Mutating an antibody Fv against chicken prolyl 3-hydroxylase 1

The surface this Fv covers on chicken prolyl 3-hydroxylase 1 (P3H1) is mostly loops, with a few strand residues among them. It includes a pair of prolines, a tyrosine, an isoleucine and several charged side chains.

Target: SHLVCRTAIDEKQEGRSDNSHEVHVDNCILNAEALVCVKEPPAYTFRDYSAILYLNGDFEGGAFYFTELDAKTQTAEVQPQCGRAVGFSSGSENPHGVKAVTKGQRCAIALWFTL

Starting Fv: VH: QVQLQQSGPRLVRPSQTLSLTCAISGDSVSSNSAAWSWIRQSPSRGLEWLGRTYYRSKWYNDYAVSVKSRITVNPDTSRNQFTLQLNSVTPEDTALYYCARDYPYEWAFDIWGQGTLVTVSS VL: QSALTQPASVSGSPGQSITISCTGTRSDVGGYNYVSWYQQHPDKAPKVLLYEVSNEPSGVSSRFSGSKSGNTASLTISGLQAEDQADYHCSSYTSSKTYVFGGGTKLTVL

The predicted pose of the binder on its target:
């Protein structure tokens, strides 16, 4: 497991636009220009399933989202909520990222499973 | 606390082999989550990644195209270190050499050695 | 010549924000979200500031932020301080399973 927290810097930087995590895939190396995800070392090829557990919901922004392989076309978004979990297969079918946290602090636990 | 301590000669003659060692404390060279890189820095070319070694069920290497024919990076698990060998050096290989931990999950060099200035000249 | 293009120098006054660019190709910065930034003070090893374009390691000030558009990644330093005077380097993973660095940018705090 892995605890991840991202904080907006201060009031002068509310509306911070840089993503908390850029789009990636958990078990392969995504090239969004070539629309391929190469599943080989040093990527963590042994990850089969992933999950994110939100530890709080008292922040703005920070939404978890899925995309196509282009890392741009959003296919789904999960609203942050304390205690909400998002589970998904770790492969190229689920590129994902986390949008900017514009106010407050987002904390979540990331989990990876090997079958 | 992870630390990288470099050692090796600082003067090498042209056509010889440059050899450097990076000792690891606080982590294992065979960690399945890290990779171990060599990077050099010169005024004319800036920072230049050379190659790495890492363990994922077996040992792997990746090398920069510019040095691929001359470079070897080897782990030494018994001493918990890794080495750089660069064959057939020329004065163009004069540089400040760093070892670094390449953390593939983060895809960044988060721990660096102290640097070793290697001069290639007669 | 470096594989990634950075401005040779930038300058700013205390309290201001500055941005340093890092331009590559579709085979590195454009294709991968594996761009990192390093700060290097004179006679010191580089220190990572950001990885995966915008992620901040523990112990790094949130005044450093990152973004990417097309083949160009950007490092922004807000609330500029005298201690920020240093060289800044970008790096990217490439389609050849290698890493490349930019030529470096010298930041002067006026």
């Amino acid at each position: 497991s892995h605890l991840v927290c991202r904080t907006a810097i201060d009031e002068k930087q509310e509306g911070r636009s840089d993503n908390s995590h850029e789009v990636h895939v958990d078990n392969c190396i995504l090239n969004a220009e070539a629309l391929v995800c190469v599943k080989e070392p040093p990527a963590y090829t042994f990850r089969d399933y992933s999950a994110i557990l939100y530890l709080n919901g008292d922040f703005e922004g920070g939404a978890f989202y899925f995309t196509e392989l282009d890392a741009k076309t959003q296919t789904a978004e999960v609203q942050p909520q304390c205690g909400r979990a998002v589970g998904f297969s770790s492969g190229s079918e689920n590129p994902h990222g986390v949008k900017a946290v514009t106010k407050g602090q987002r904390c979540a636990i990331a989990l990876w499973f090997t079958l | 606390q992870v630390q990288l301590q470099q050692s090796g000669p600082r003067l090498v003659r042209p056509s010889q082999t440059l050899s450097l060692t990076c000792a690891i404390s606080g982590d294992s060279v065979s960690s399945n989550s890290a990779a171990w890189s060599w990077i050099r820095q010169s005024p004319s070319r800036g920072l230049e990644w050379l190659g790495r070694t890492y363990y994922r069920s077996k040992w792997y290497n990746d090398y920069a195209v510019s040095v691929k024919s001359r470079i070897t990076v080897n782990p030494d698990t018994s001493r918990n270190q890794f080495t750089l060998q660069l064959n057939s050096v020329t004065p163009e290989d004069t540089a400040l050499y760093y070892c670094a931990r390449d953390y593939p999950y983060e895809w960044a060099f988060d721990i660096w050695g102290q640097g070793t200035l290697v001069t290639v000249s007669s | 010549q470096s594989a990634l293009t950075q401005p040779a120098s930038v300058s700013g006054s205390p309290g201001q924000s500055i941005t340093i660019s890092c331009t590559g190709t579709r085979s590195d910065v454009g294709g991968y979200n594996y761009v990192s930034w390093y700060q290097q003070h004179p006679d010191k090893a580089p220190k990572v500031l950001l990885y995966e374009v915008s992620n901040e390691p523990s112990g790094v000030s949130s005044r450093f932020s990152g973004s990417k558009s097309g083949n160009t990644a950007s490092l922004t330093i807000s609330g500029l301080q005298a201690e920020d005077q240093a060289d800044y380097h970008c790096s990217s993973y490439t389609s050849s399973k290698t890493y490349v660095f930019g030529g470096g940018t010298k930041l002067t705090v006026l």

All structures and binding outcomes here are computed, not measured. Numbering is sequential along each chain. Binder residues are labelled heavy or light, and the rest belong to the target. Each design is made from the best one so far, called the reference.

1. Heavy R56S replaces an arginine lying against P41, and light N33W replaces an asparagine that touches E22 and hydrogen-bonds to the V23 backbone. Upon these mutations, the complex is predicted to form far less readily. No reliable pose emerges. Lost contacts or the bulk of tryptophan could be responsible, and neither mutation is kept.

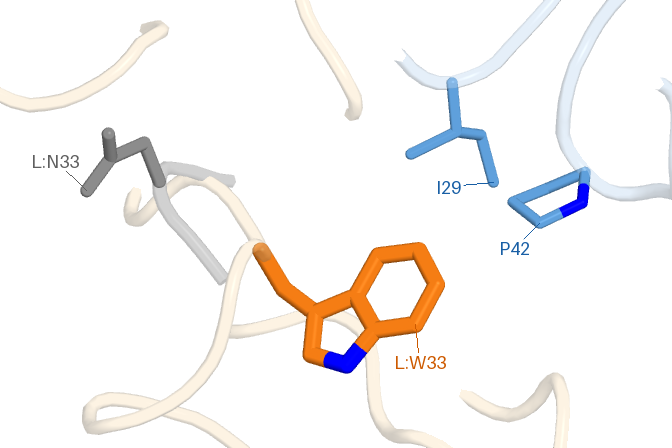
Light N33W with target I29 and P42, the old binder overlaid on the new pose (old side chain gray, new orange, target blue). Throughout, dashed lines are the polar contacts of just the one model drawn; the discussion ignores those that don't recur across predictions.

2. The binder is altered by light E52K, which grazes H21 and E22 as glutamate, and light K97N, which removes a salt bridge to E40. Its predicted grip is thereby loosened, so both are dropped. Light K52 only skims E22 and H24, and light N97 skims P41 and P42. The lost charge pair is a plausible cause, though the charge reversal may contribute.

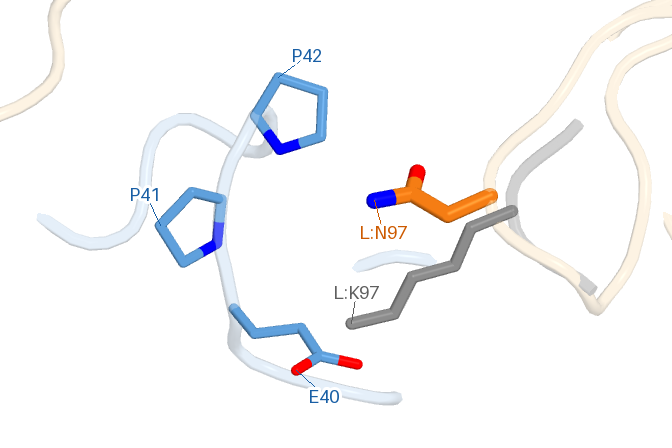
Light K97N with target E40, P41 and P42.

3. Heavy Y103W, Y105E and E106Y rework CDR-H3. Of the old residues, only heavy Y105 makes steady contact, with Y44, R47 and W112. Compared with the reference, this variant is predicted to bind better, and it takes over. Heavy E105 keeps the Y44 and W112 contacts and forms a salt bridge with R47, heavy Y106 hydrogen-bonds to H2, and heavy W103 brushes Y44. Pairing an acid with arginine probably helps, but the three effects cannot be separated.

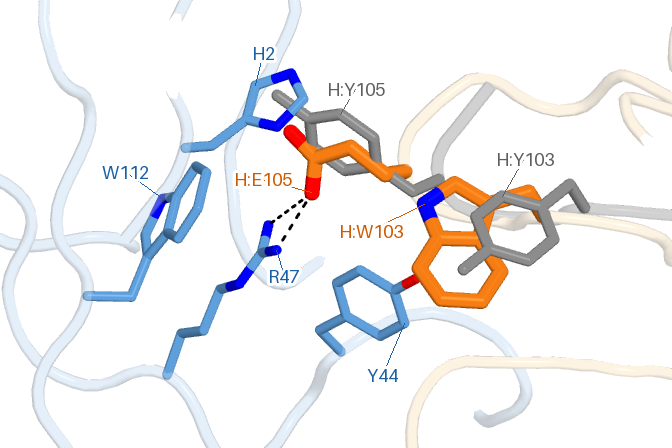
Heavy Y105E and Y103W with target H2, Y44, R47 and W112.

4. Heavy W103Y and light R26S change residues that graze Y44 and E33 respectively, while light N55Y replaces a hydrogen-bond partner of H21. With these mutations, the modelled complex forms about as readily, and the reference stands. Light Y55 rests on V4 and H21, perhaps trading a polar bond for comparable packing. The other two positions remain marginal.

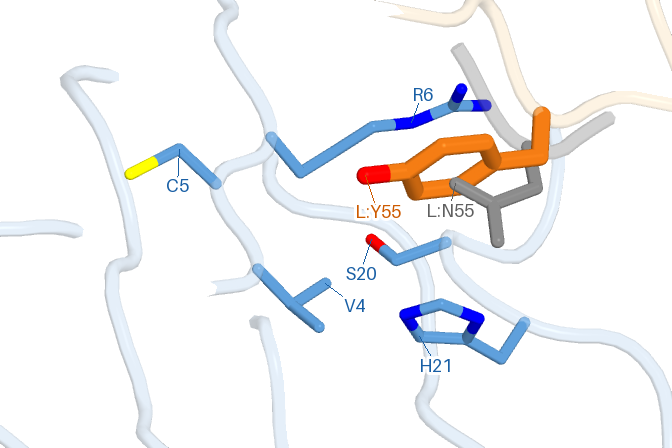
Light N55Y with target V4, R6, S20 and H21.

5. Heavy S33Y alters a serine that touches Y44 and makes a backbone hydrogen bond to it. The predicted grip stays about as it was, so the serine remains. The tyrosine preserves both contacts and reaches F46, but heavy N32 loses F46, which may cancel the benefit.

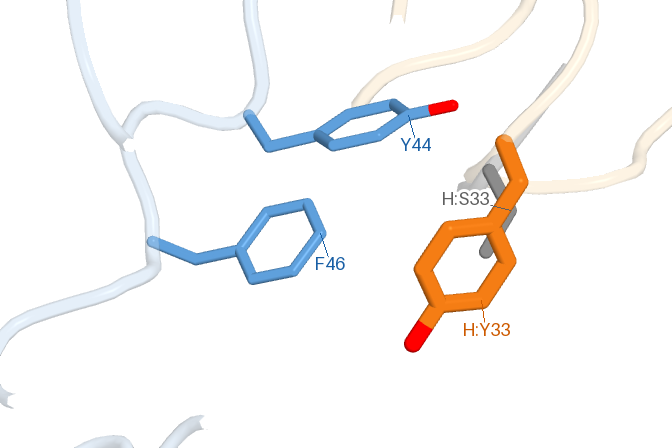
Heavy S33Y with target Y44 and F46.

6. Light N55Y now comes alone, again replacing the asparagine bonded to H21. Its computed binding is judged equivalent to the reference, which stays. The ring lies against V4 and H21, supporting the idea of an even trade.

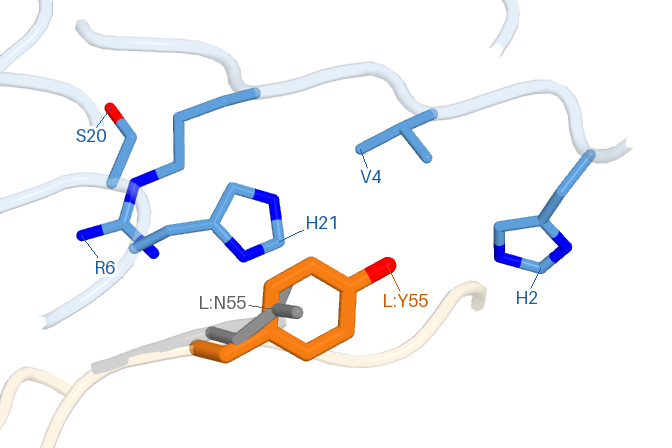
Light N55Y with target H2, V4, R6 and H21.

7. Heavy D102E lengthens a residue with no steady target contact, and light R26S shortens one that grazes E33. Upon this pair, the complex is expected to form about as readily, and neither is kept. Heavy E102 still has no steady partner and light S26 only brushes N31, so both seem peripheral.

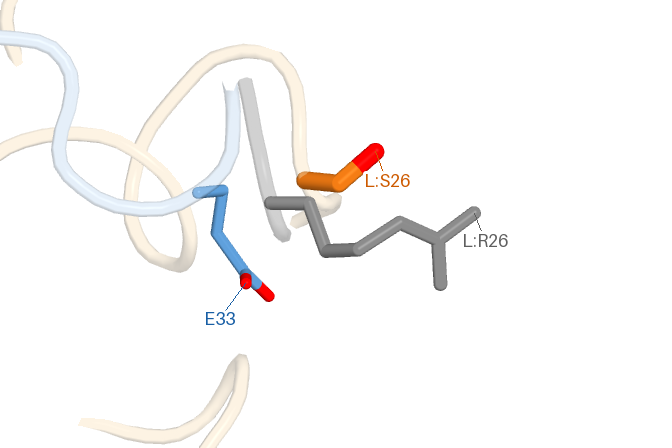
Light R26S with target E33.

8. The binder receives heavy A34Y and I111Y, at positions without steady target contact, plus light N55Y at the hydrogen bond to H21. Its predicted grip tightens, making this the reference. Light Y55 leans on H21, while neither heavy tyrosine engages the target steadily. Since light N55Y alone is neutral, the heavy mutations probably matter, perhaps by shaping the loops. The contacts do not explain the gain.

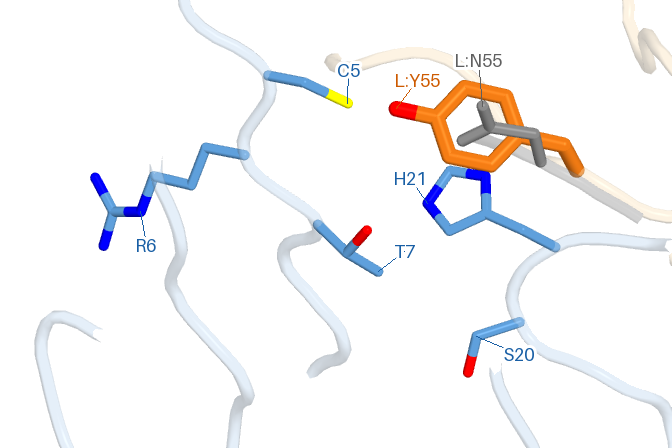
Light N55Y with target R6, T7, S20 and H21.

9. This design combines heavy V29I, S33E and D102E with light V29I. Only heavy S33 has a steady partner, through its backbone bond to Y44. Predicted binding is judged equivalent, and the reference holds. Heavy E33 retains that bond and lies against Y44, heavy E102 grazes P42, and neither isoleucine makes lasting contact. A backbone bond can plausibly survive many side chains.

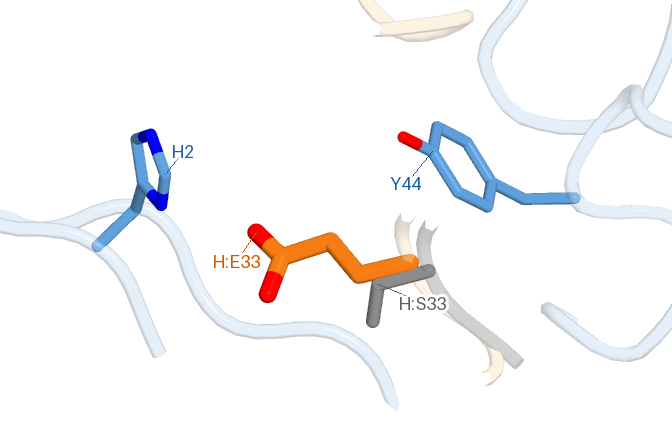
Heavy S33E with target H2 and Y44.

10. Heavy Y111I and light V29I change two residues lacking steady target contact. After both, the modelled complex forms about as readily, leaving the reference unchanged. Neither isoleucine settles against the target. Heavy Y111 thus looks dispensable, which points to heavy A34Y in design 8 without isolating it.

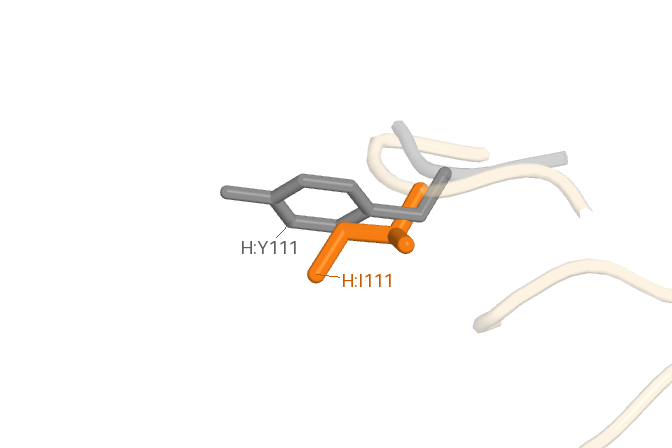
Heavy Y111I, with no target residue near enough to draw.

11. Heavy S33E, at the backbone bond to Y44, is paired with heavy Y111I, away from the contact surface. The expected grip is much as it was, and neither is adopted. Heavy E33 keeps its backbone bond and adds a hydrogen bond to H2, possibly offset by packing lost elsewhere on P42 and I29.

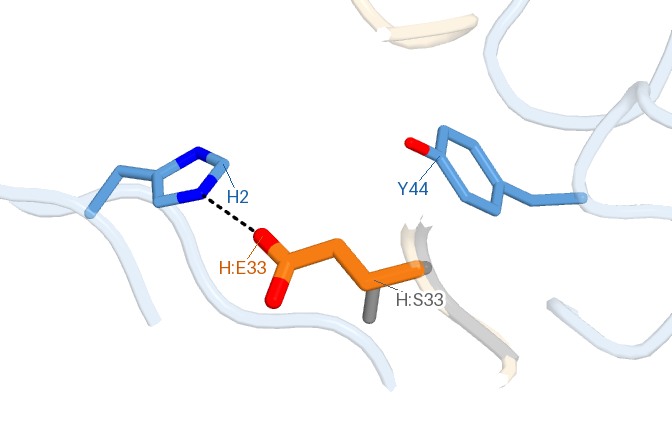
Heavy S33E with target H2 and Y44.

12. Heavy Y60F and light Y55E replace tyrosines resting on P41 and H21 respectively. In the prediction, this variant binds about as well as the reference, which stays. Heavy F60 still covers P41, suggesting that the hydroxyl is unnecessary. Light E55 hydrogen-bonds to H21, which apparently accepts either a polar partner or a ring.

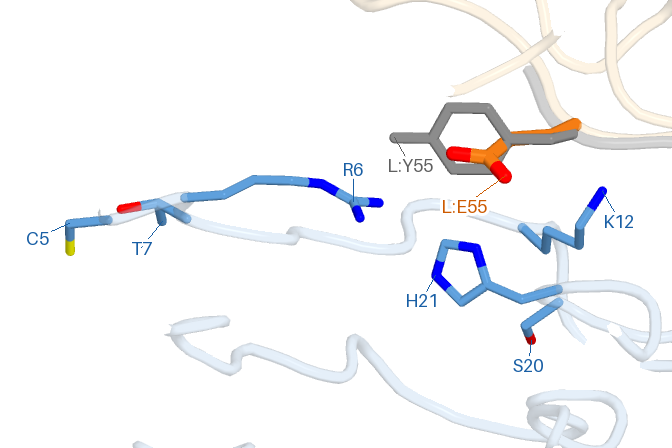
Light Y55E with target R6, K12, S20 and H21.

13. Heavy S33Y and D102E come with light R26S. In the reference, heavy S33 makes its backbone bond to Y44, heavy D102 has no steady partner, and light R26 forms a salt bridge with target E33. Upon these mutations, the complex is predicted to form slightly more readily, and all three are kept. Heavy Y33 adds packing on Y44 and F46, heavy E102 brushes P42, and light S26 hardly reaches target E33. The aromatic packing may help, but these mutations are neutral in designs 5 and 7, so the small gain seems to depend on their combination or the newer background.

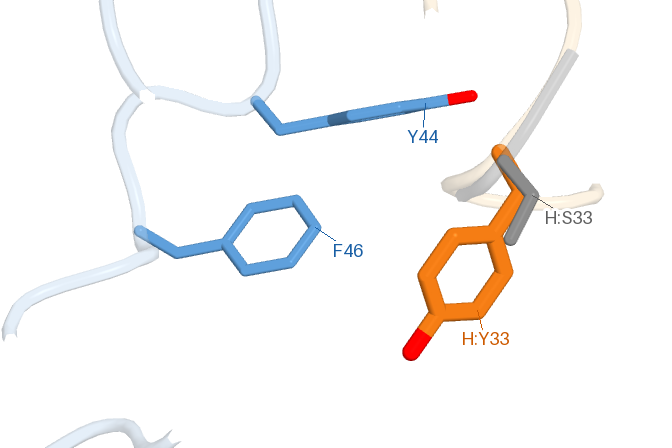
Heavy S33Y with target Y44 and F46.

14. The binder is altered by light Y32I, Y34F and E52R. Light Y32 covers I29, L30 and N31 and hydrogen-bonds to N31, light Y34 skims H24 and C28 through L30, and light E52 hydrogen-bonds to H24. The predicted grip is about the same, so the reference remains. Light I32 and F34 make only glancing contacts, while light R52 bonds to and lies against H24, near the like-charged R6. Gains elsewhere, including a salt bridge from heavy E105 to R6, may compensate.

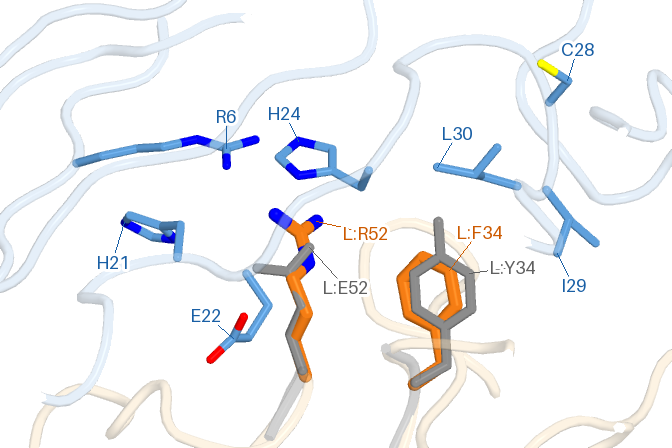
Light E52R and Y34F with target R6, E22, H24 and I29.

The best overall is design 13, predicted to bind far better than the start, with a confidently modelled interface. It carries heavy S33Y, A34Y, D102E, Y103W, Y105E, E106Y and I111Y, plus light R26S and N55Y.

Final Fv: VH: QVQLQQSGPRLVRPSQTLSLTCAISGDSVSSNYYAWSWIRQSPSRGLEWLGRTYYRSKWYNDYAVSVKSRITVNPDTSRNQFTLQLNSVTPEDTALYYCAREWPEYWAFDYWGQGTLVTVSS VL: QSALTQPASVSGSPGQSITISCTGTSSDVGGYNYVSWYQQHPDKAPKVLLYEVSYEPSGVSSRFSGSKSGNTASLTISGLQAEDQADYHCSSYTSSKTYVFGGGTKLTVL

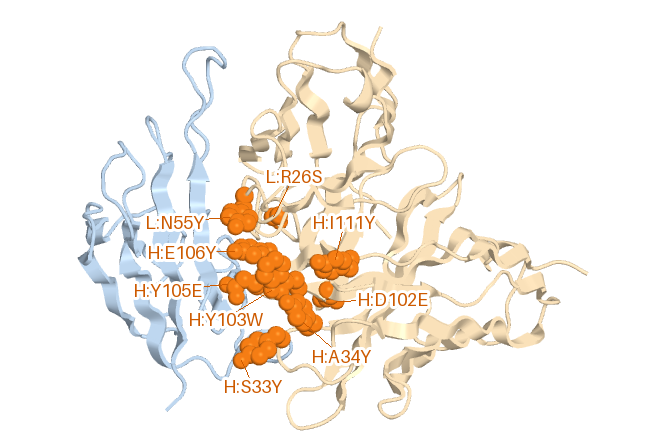
The whole final complex, with the target pale blue, the binder pale orange and the mutated side chains as orange spheres.

So what does this target want? The predictions favor broad side chains around P41 and P42 (heavy Y54, R56, Y60 and W107), aromatics on I29 (heavy W107 and light Y93), and complementary charges: heavy E105 for R47, light E56 for R16 and light K97 for E40. Heavy W103, Y106 and Y34 accompany clear gains, though none is tested alone. Heavy 33 tolerates serine, glutamate or tyrosine, and light 55 takes asparagine, glutamate or tyrosine. The combinations to avoid are shrinking heavy R56 while enlarging light N33, and removing the light K97 charge while putting lysine at light 52.